A lone tryptophan lay among the strands of this binding site, in the company of other aromatic rings and several glutamates. The target was the THAP4-like heme-binding beta-barrel domain-containing protein of Mytilus galloprovincialis, and the binder was a nanobody. All structures were modelled, and their effects on binding were computed rather than measured.

The target sequence: MSQLGKRMHELIKPLSWLLGKWRGEVGKGKYPTITDFNYVEELEFIHVGQPNIQFSAYSWHPETNKPMHREVGFIRRKADCDQIAFIIAQNLGICEIEEGTFTESEIKVESQSLGRLTFGSDPATKKV

The starting nanobody, numbered sequentially rather than by an antibody scheme: QVQLVESGGGLVQPGGSLRLSCAASGSIALFYLIGWYRQAPGEQRESVASMIMGEPPKYADSVKGRFTISRDNAKNTVALQMNSLKPEDTAVYYCHALRVRYFRPTDYWGQGTQVTVSS

Here is the predicted structure of the unmutated complex.
């Protein structure tokens, strides 16, 4: 965000703590497992003055930098309450709507609906 | 809210086979890790088999060569093929999935399916 002159829309101002880039490493589950997991995640949240936030969420292997999960989408907020929604495109041919709530420091969302590519789930020869 | 439902458990004689299936209400493609755990009465829950996205499956030493985990993206299921079953494989088997969002892992568990290996 090299230009800070853009005015944030008042509707999304309570989410201003999200803006920018976030990077971190997450690993290890709570239960005994034969497979530990480790991954790096980078999030980016930007606005252009509209009543929404554009985002990306990318993950990769921390040692090899192999790309893993990749998402892009938009965040929308309902006026005058704590309701929030994510509209997401996934690199695996899935789109998703998540809905939930937010606070000054936390977002809690759950999947509400999924769309899948029809040709990604069926053999192509069966559709003729 | 992701739901996982196991099926395919039952009673089988030693040396027999069973195939467990786990159906998910969401997309299994969104999980970073999916697998199977088991718990015998009075024991701690233990990992049996697991798959991390993009990696080969891993197995507990006690089941290597006998059990095979697989996924079917078209049916949105994960399966555990269990061959050469032994009495010590008797347990409740649980499907497990892990999704990670915004630096937070979330575990999902099925309700379990009983496998009993008895002569």
């Amino acid at each position: 965000m090299s230009q800070l002159g853009k005015r944030m829309h008042e509707l999304i101002k309570p989410l201003s703590w999200l803006l920018g880039k976030w990077r971190g490493e997450v690993g290890k589950g709570k239960y005994p497992t034969i497979t530990d997991f480790n991954y790096v995640e980078e999030l980016e949240f930007i606005h252009v003055g509209q009543p929404n936030i554009q985002f990306s969420a990318y993950s990769w292997h921390p040692e090899t930098n192999k790309p893993m999960h990749r998402e892009v989408g938009f965040i929308r907020r309902k006026a005058d309450c704590d309701q929030i929604a994510f509209i997401i495109a996934q690199n695996l041919g899935i789109c998703e709507i998540e809905e939930g709530t937010f606070t000054e420091s936390e977002i809690k969302v759950e999947s509400q609906s999924l769309g899948r590519l029809t040709f990604g789930s069926d053999p192509a020869t069966k559709k003729v | 809210q992701v739901q996982l439902v196991e099926s395919g458990g039952g009673l089988v004689q030693p040396g027999g086979s069973l195939r467990l299936s786990c159906a998910a209400s969401g997309s299994i493609a969104l999980f970073y890790l999916i697998g199977w755990y088991r718990q015998a009465p009075g024991e701690q829950r233990e990992s049996v088999a697991s798959m991390i996205m993009g990696e080969p499956p891993k197995y507990a030493d006690s089941v290597k060569g006998r059990f095979t985990i697989s996924r079917d993206n078209a049916k949105n299921t994960v399966a555990l093929q269990m061959n050469s079953l032994k009495p010590e494989d008797t347990a409740v088997y649980y499907c497990h999935a892990l999704r990670v969002r915004y630096f937070r892992p979330t575990d999902y568990w099925g309700q379990g399916t009983q496998v009993t290996v008895s002569s």

This design served as the first reference. The first mutant carried R99G+F103L in CDR3. R99 had formed salt bridges with target E71, E96 and E98, while F103 lay against the tryptophan, target W22, and nearby V26 and L43. Predicted affinity fell. No reliable pose emerged, so the loss of the charge, the ring or both may have been responsible.

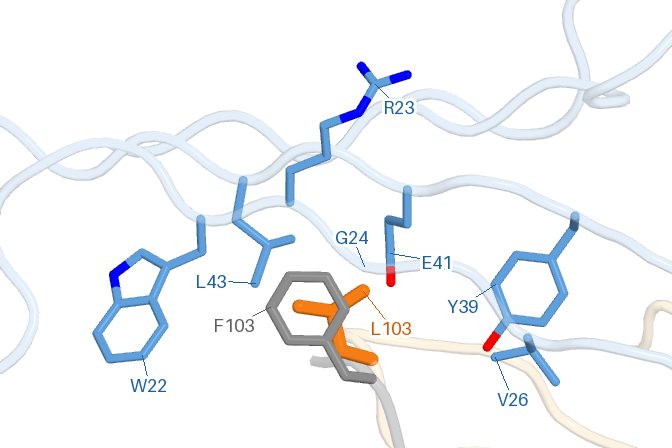
F103L is shown with the old side chain gray, the new one orange, and target residues including W22, V26 and L43 blue. Dashes in these pictures mark polar contacts in a single prediction; a bond that most other predictions lack is treated as absent in the text.

Y59W+F103I changed the same ring along with a CDR2 tyrosine that grazed target I34. The pair was predicted to impair binding. Again the nanobody could not be placed with confidence, leaving no contacts to interpret.

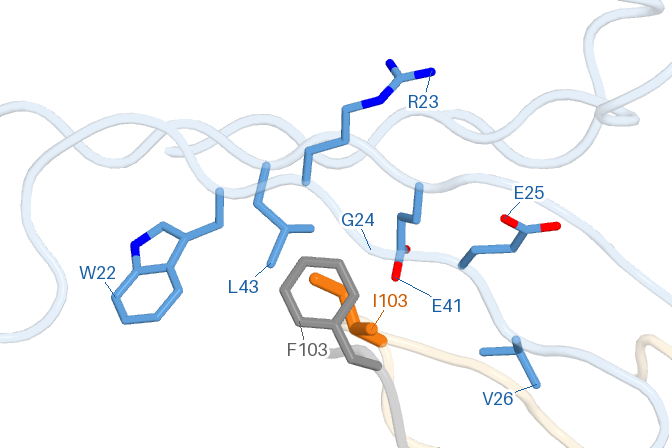
F103I is shown with target W22, V26 and L43.

V100A+P105L altered a CDR3 valine resting on target Y39 and a proline touching target V26. Predicted affinity rose, and this mutant became the reference. A100 still met target Y39, while L105 spread across target V26, G27, K28, F37 and Y39. Binder R101 also gained a backbone hydrogen bond to target Y39. The smaller alanine and longer leucine may together have seated the loop better.

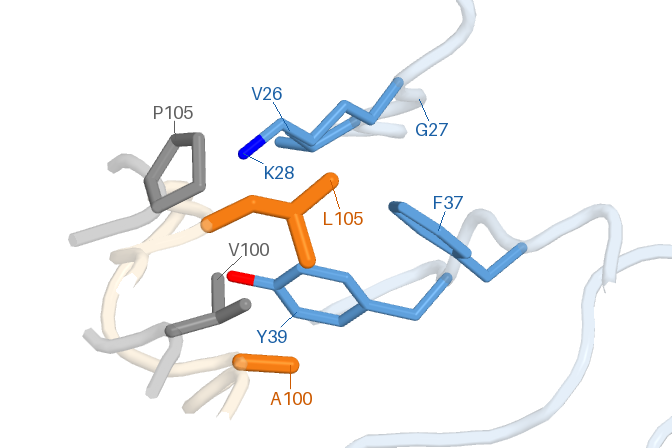
V100A+P105L appears beside target V26, F37 and Y39.

R101N+L105Q replaced that leucine and the arginine, which paired with target E71, E96 and E98. Predicted affinity fell. The pose shifted, and both amides only brushed the target. Probably they could replace neither the positive charge at the glutamates nor the nonpolar cover over target V26.

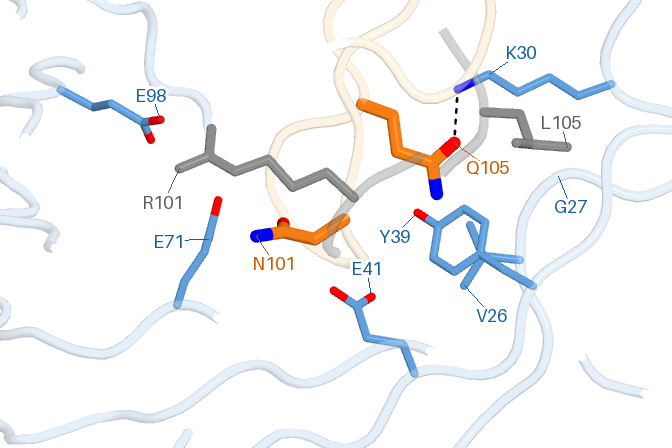
R101N+L105Q appears with target V26, E71 and E98.

Y32L+R101K put lysine at those glutamates and leucine in place of a CDR1 tyrosine touching target F37 and M68. Predicted affinity was about unchanged, and the reference stayed. L32 kept the tyrosine's partners, and K101 kept the salt bridges and backbone bond, suggesting that either long, positive side chain could serve.

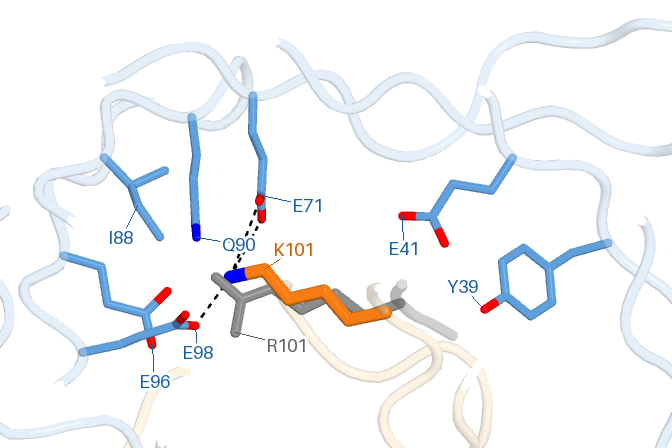
R101K is drawn with target E71, E96 and E98.

I52V+F103R shortened a CDR2 residue lying on target T35 and put a charge where the ring met target W22 and L43. This was predicted to impair binding. No dependable pose was found, though arginine would plausibly be ill suited to such nonpolar neighbours.

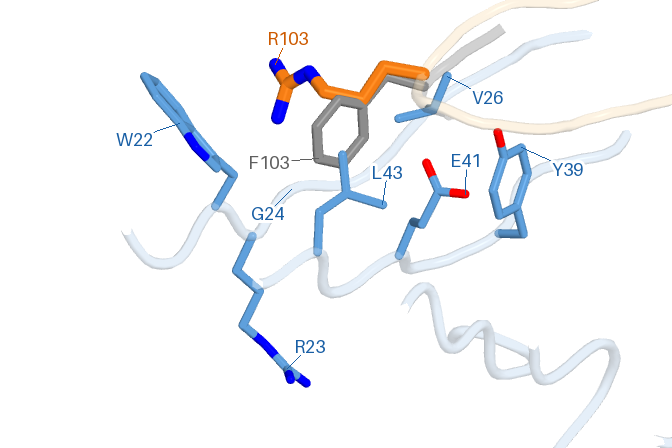
F103R is drawn among target W22, E41 and L43.

A29L+Y32K changed CDR1, where the alanine scarcely reached target H69, L92 and I94 and the tyrosine rested on target F37 and M68. Predicted affinity rose sharply, making this the new reference. L29 nestled against target L92 and I94, with a backbone hydrogen bond to H69. K32 lay along target F37, Y39 and M68 and hydrogen-bonded to S59 and H69. Leucine probably filled a nonpolar gap while lysine offered a greasy stem with a polar tip, although their contributions were not separated.

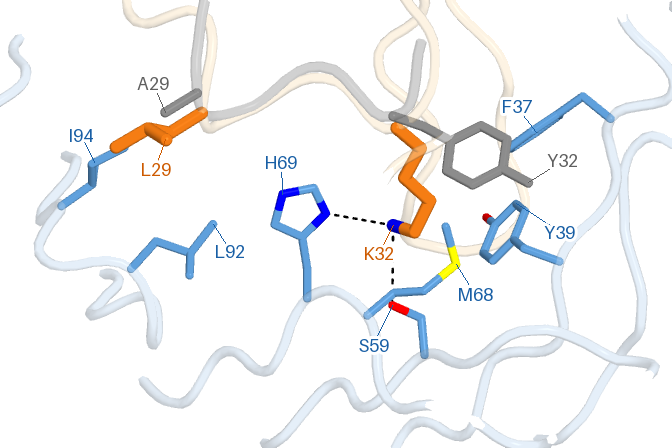
A29L+Y32K is shown with target S59, H69, L92 and I94.

R101H+F103L exchanged the arginine paired with target E71 and E98 and the ring on target W22. Predicted affinity fell steeply. H101 hydrogen-bonded to target E71 but made no salt bridges, and L103 kept target V26 and L43 while losing W22 and R23. Both charge and reach had probably suffered.

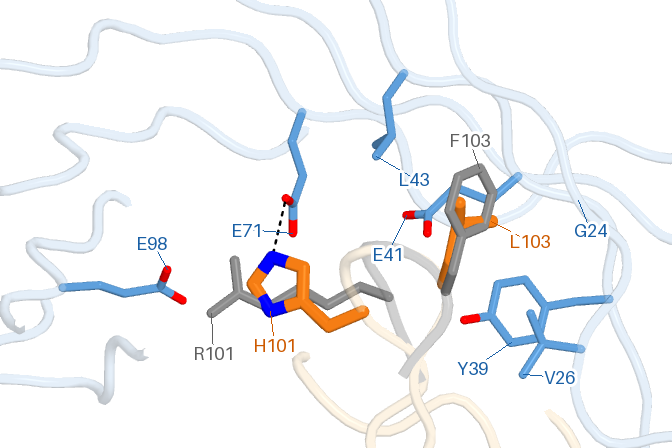
R101H+F103L is shown with target V26, L43, E71 and E98.

A100S+R101N changed that arginine again, together with the alanine against target F37 and Y39. The pair was predicted to impair binding greatly. S100 hydrogen-bonded to target Y39, but N101 only skimmed target E98. The new bond apparently could not make up for the lost salt bridges and backbone bond.

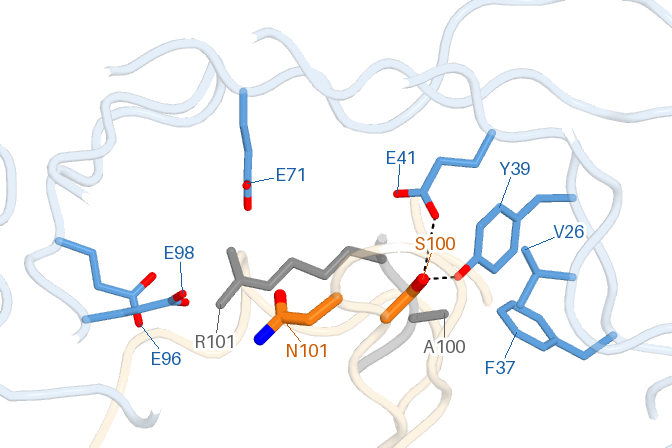
A100S+R101N appears near target F37, Y39 and E98.

S50G+F103Y removed a CDR2 side chain in faint contact with target I34 and T35 and added a hydroxyl to the ring on target W22. Predicted affinity held roughly level, and the reference was retained. G50 remained marginal. Y103 stayed on target W22 and hydrogen-bonded to the backbone of target R23, G24 and E41. Keeping the aromatic ring seemed to be enough, with no clear benefit from the extra bonds.

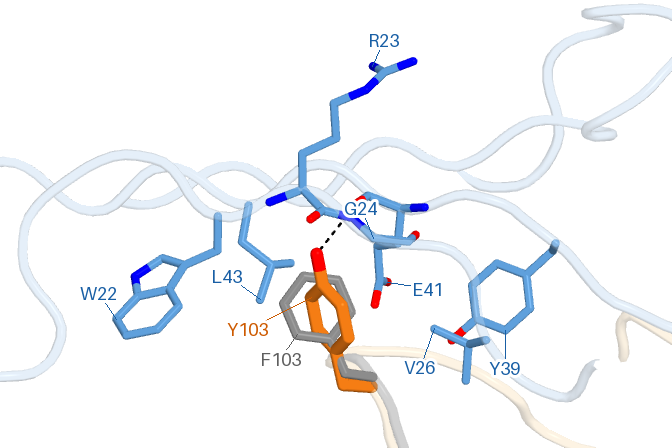
F103Y appears with target W22, R23, G24 and E41.

K58V+L98Y replaced a CDR2 lysine on target I34 and a CDR3 leucine on target Y31 and F37. Predicted affinity fell a long way. Both new residues kept those partners, and Y98 added hydrogen bonds to the backbone of target K30 and Y31, so local contacts did not explain the result. The cost may have arisen in CDR1, where L29 lost target H69 and I94, and K32 lost target S59.

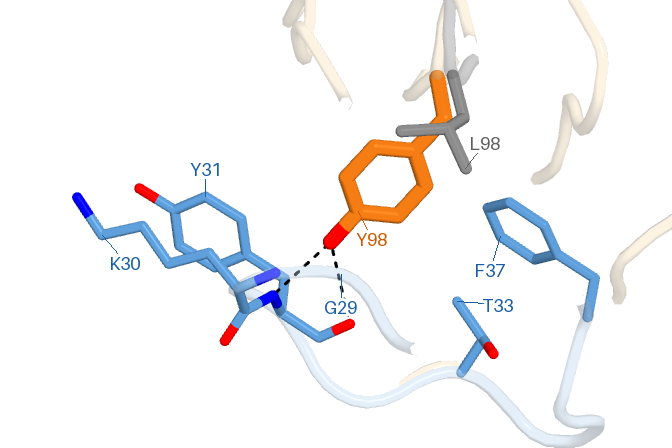
L98Y is drawn beside target K30, Y31 and F37.

K32Y+A100F restored tyrosine where lysine bonded to target S59 and H69, and enlarged the alanine on target F37 and Y39. This was predicted to impair binding severely. Y32 lacked the lysine's hydrogen bonds, and F100, for all its size, met only target Y39. Lost polar contacts, crowding or both could have been the cause.

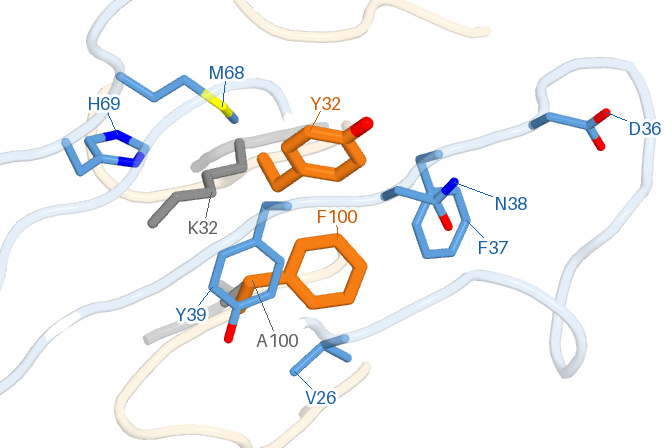
K32Y+A100F is drawn with target F37, Y39, M68 and H69.

A100I+L105A enlarged the same alanine and trimmed the leucine, which now lay on target V26 and K30. Predicted affinity fell sharply. I100 added target V26 to its neighbours, but A105 had no lasting contact. Bulk at binder position 100 seemed a poor substitute for reach at 105.

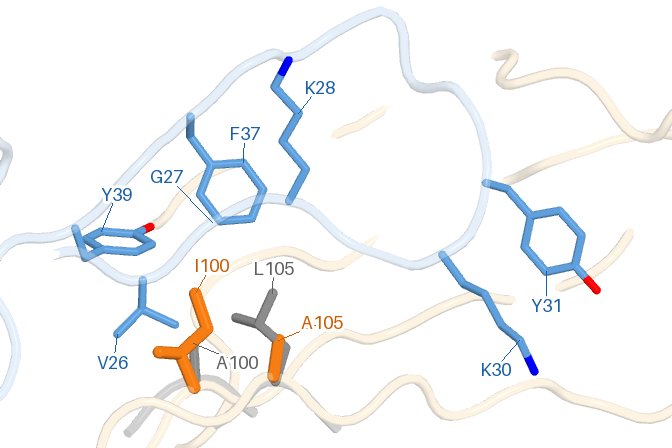
A100I+L105A is shown near target V26, K30, F37 and Y39.

S50I+A100W added bulk at the serine near target I34 and T35 and at the alanine on target F37 and Y39. The fall in predicted affinity was large. I50 reached target I34 and W100 met target V26 and Y39, but binder R101 lost its backbone bond to that tyrosine. The indole may have pushed CDR3 away from the strand.

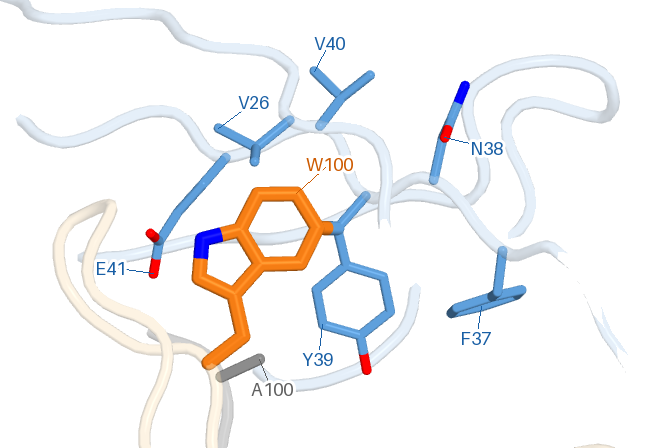
A100W is shown beside target V26, F37 and Y39.

Y59F+F103I took the hydroxyl from the tyrosine grazing target I34 and swapped the ring on target W22 for a branched chain. The mutations were predicted to impair binding strongly. F59 stayed peripheral, while I103 kept most of the ring's neighbours but lost its packing against target E41 and its backbone bond to Y39. A flat ring probably fitted these strands better.

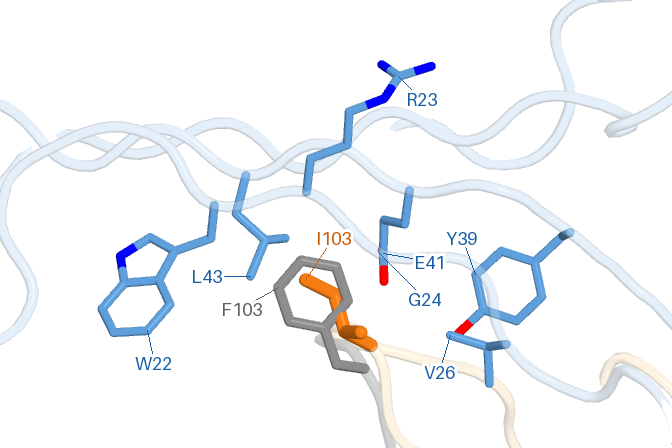
F103I appears among target W22, Y39, E41 and L43.

G54V+E55L changed CDR2, where the glycine just brushed target K66 and the glutamate leaned on target H61. This was predicted to improve binding, and it became the reference. V54 pressed against target K66 and M68 and made a backbone hydrogen bond to K66, while L55 stayed on target H61. The added nonpolar surface likely covered this target loop more fully.

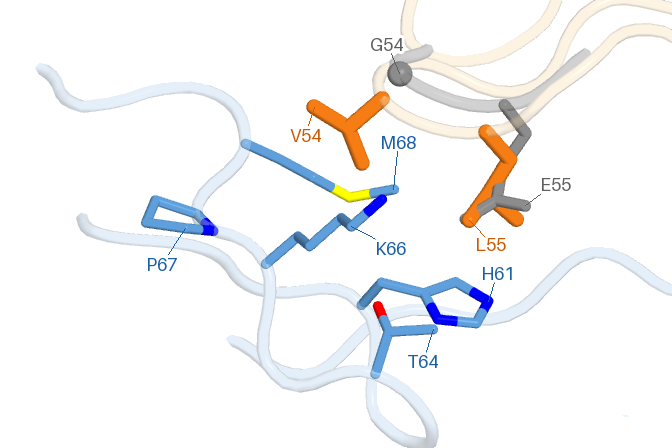
G54V+E55L appears with target H61, K66 and M68.

Y102W+F103E replaced the ring on target W22 and the adjacent CDR3 tyrosine, which touched target F55, A57 and F86 and hydrogen-bonded to E71. Predicted affinity fell steeply. W102 met target L43 and F86 but lost the bond to E71, and E103 made no stable contact. A carboxylate was probably unwelcome among nonpolar residues and beside target E41.

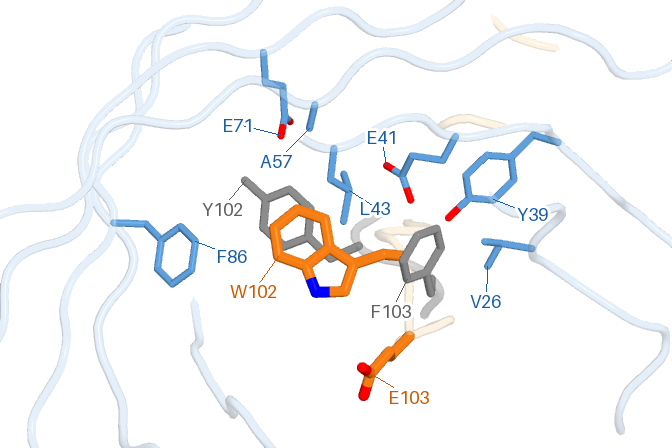
Y102W+F103E is drawn with target E41, L43, E71 and F86.

The best design overall carried A29L+Y32K+G54V+E55L+V100A+P105L, with a confidently modelled interface and a predicted affinity far above that of the start.

Its sequence: QVQLVESGGGLVQPGGSLRLSCAASGSILLFKLIGWYRQAPGEQRESVASMIMVLPPKYADSVKGRFTISRDNAKNTVALQMNSLKPEDTAVYYCHALRARYFRLTDYWGQGTQVTVSS

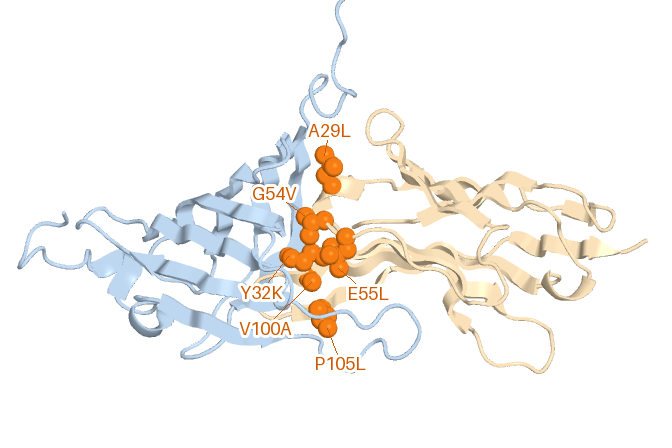
The whole final complex is shown with the target pale blue, the binder pale orange and the side chains that differ from the start as orange spheres.

The predictions favored a binder whose CDR3 backbone bonded to target Y39 and E41. That loop carried phenylalanine or tyrosine at 103 against target W22, and arginine or lysine at 101 facing the glutamates, supported by binder R99 and Y102. It fared best with a small alanine at 100 and a leucine at 105 covering target V26. In CDR1, the models preferred L29 against target L92 and I94, together with K32 reaching target S59 and H69. In CDR2, they preferred nonpolar V54 and L55 against target H61, K66 and M68.

Because the mutations came in pairs, each single-position preference remained an inference. Within that limit, the predictions argued against nonaromatic residues at binder position 103, loss of positive charge at 99 or 101, bulk at 100, and new contacts elsewhere that came at the expense of those made by CDR1.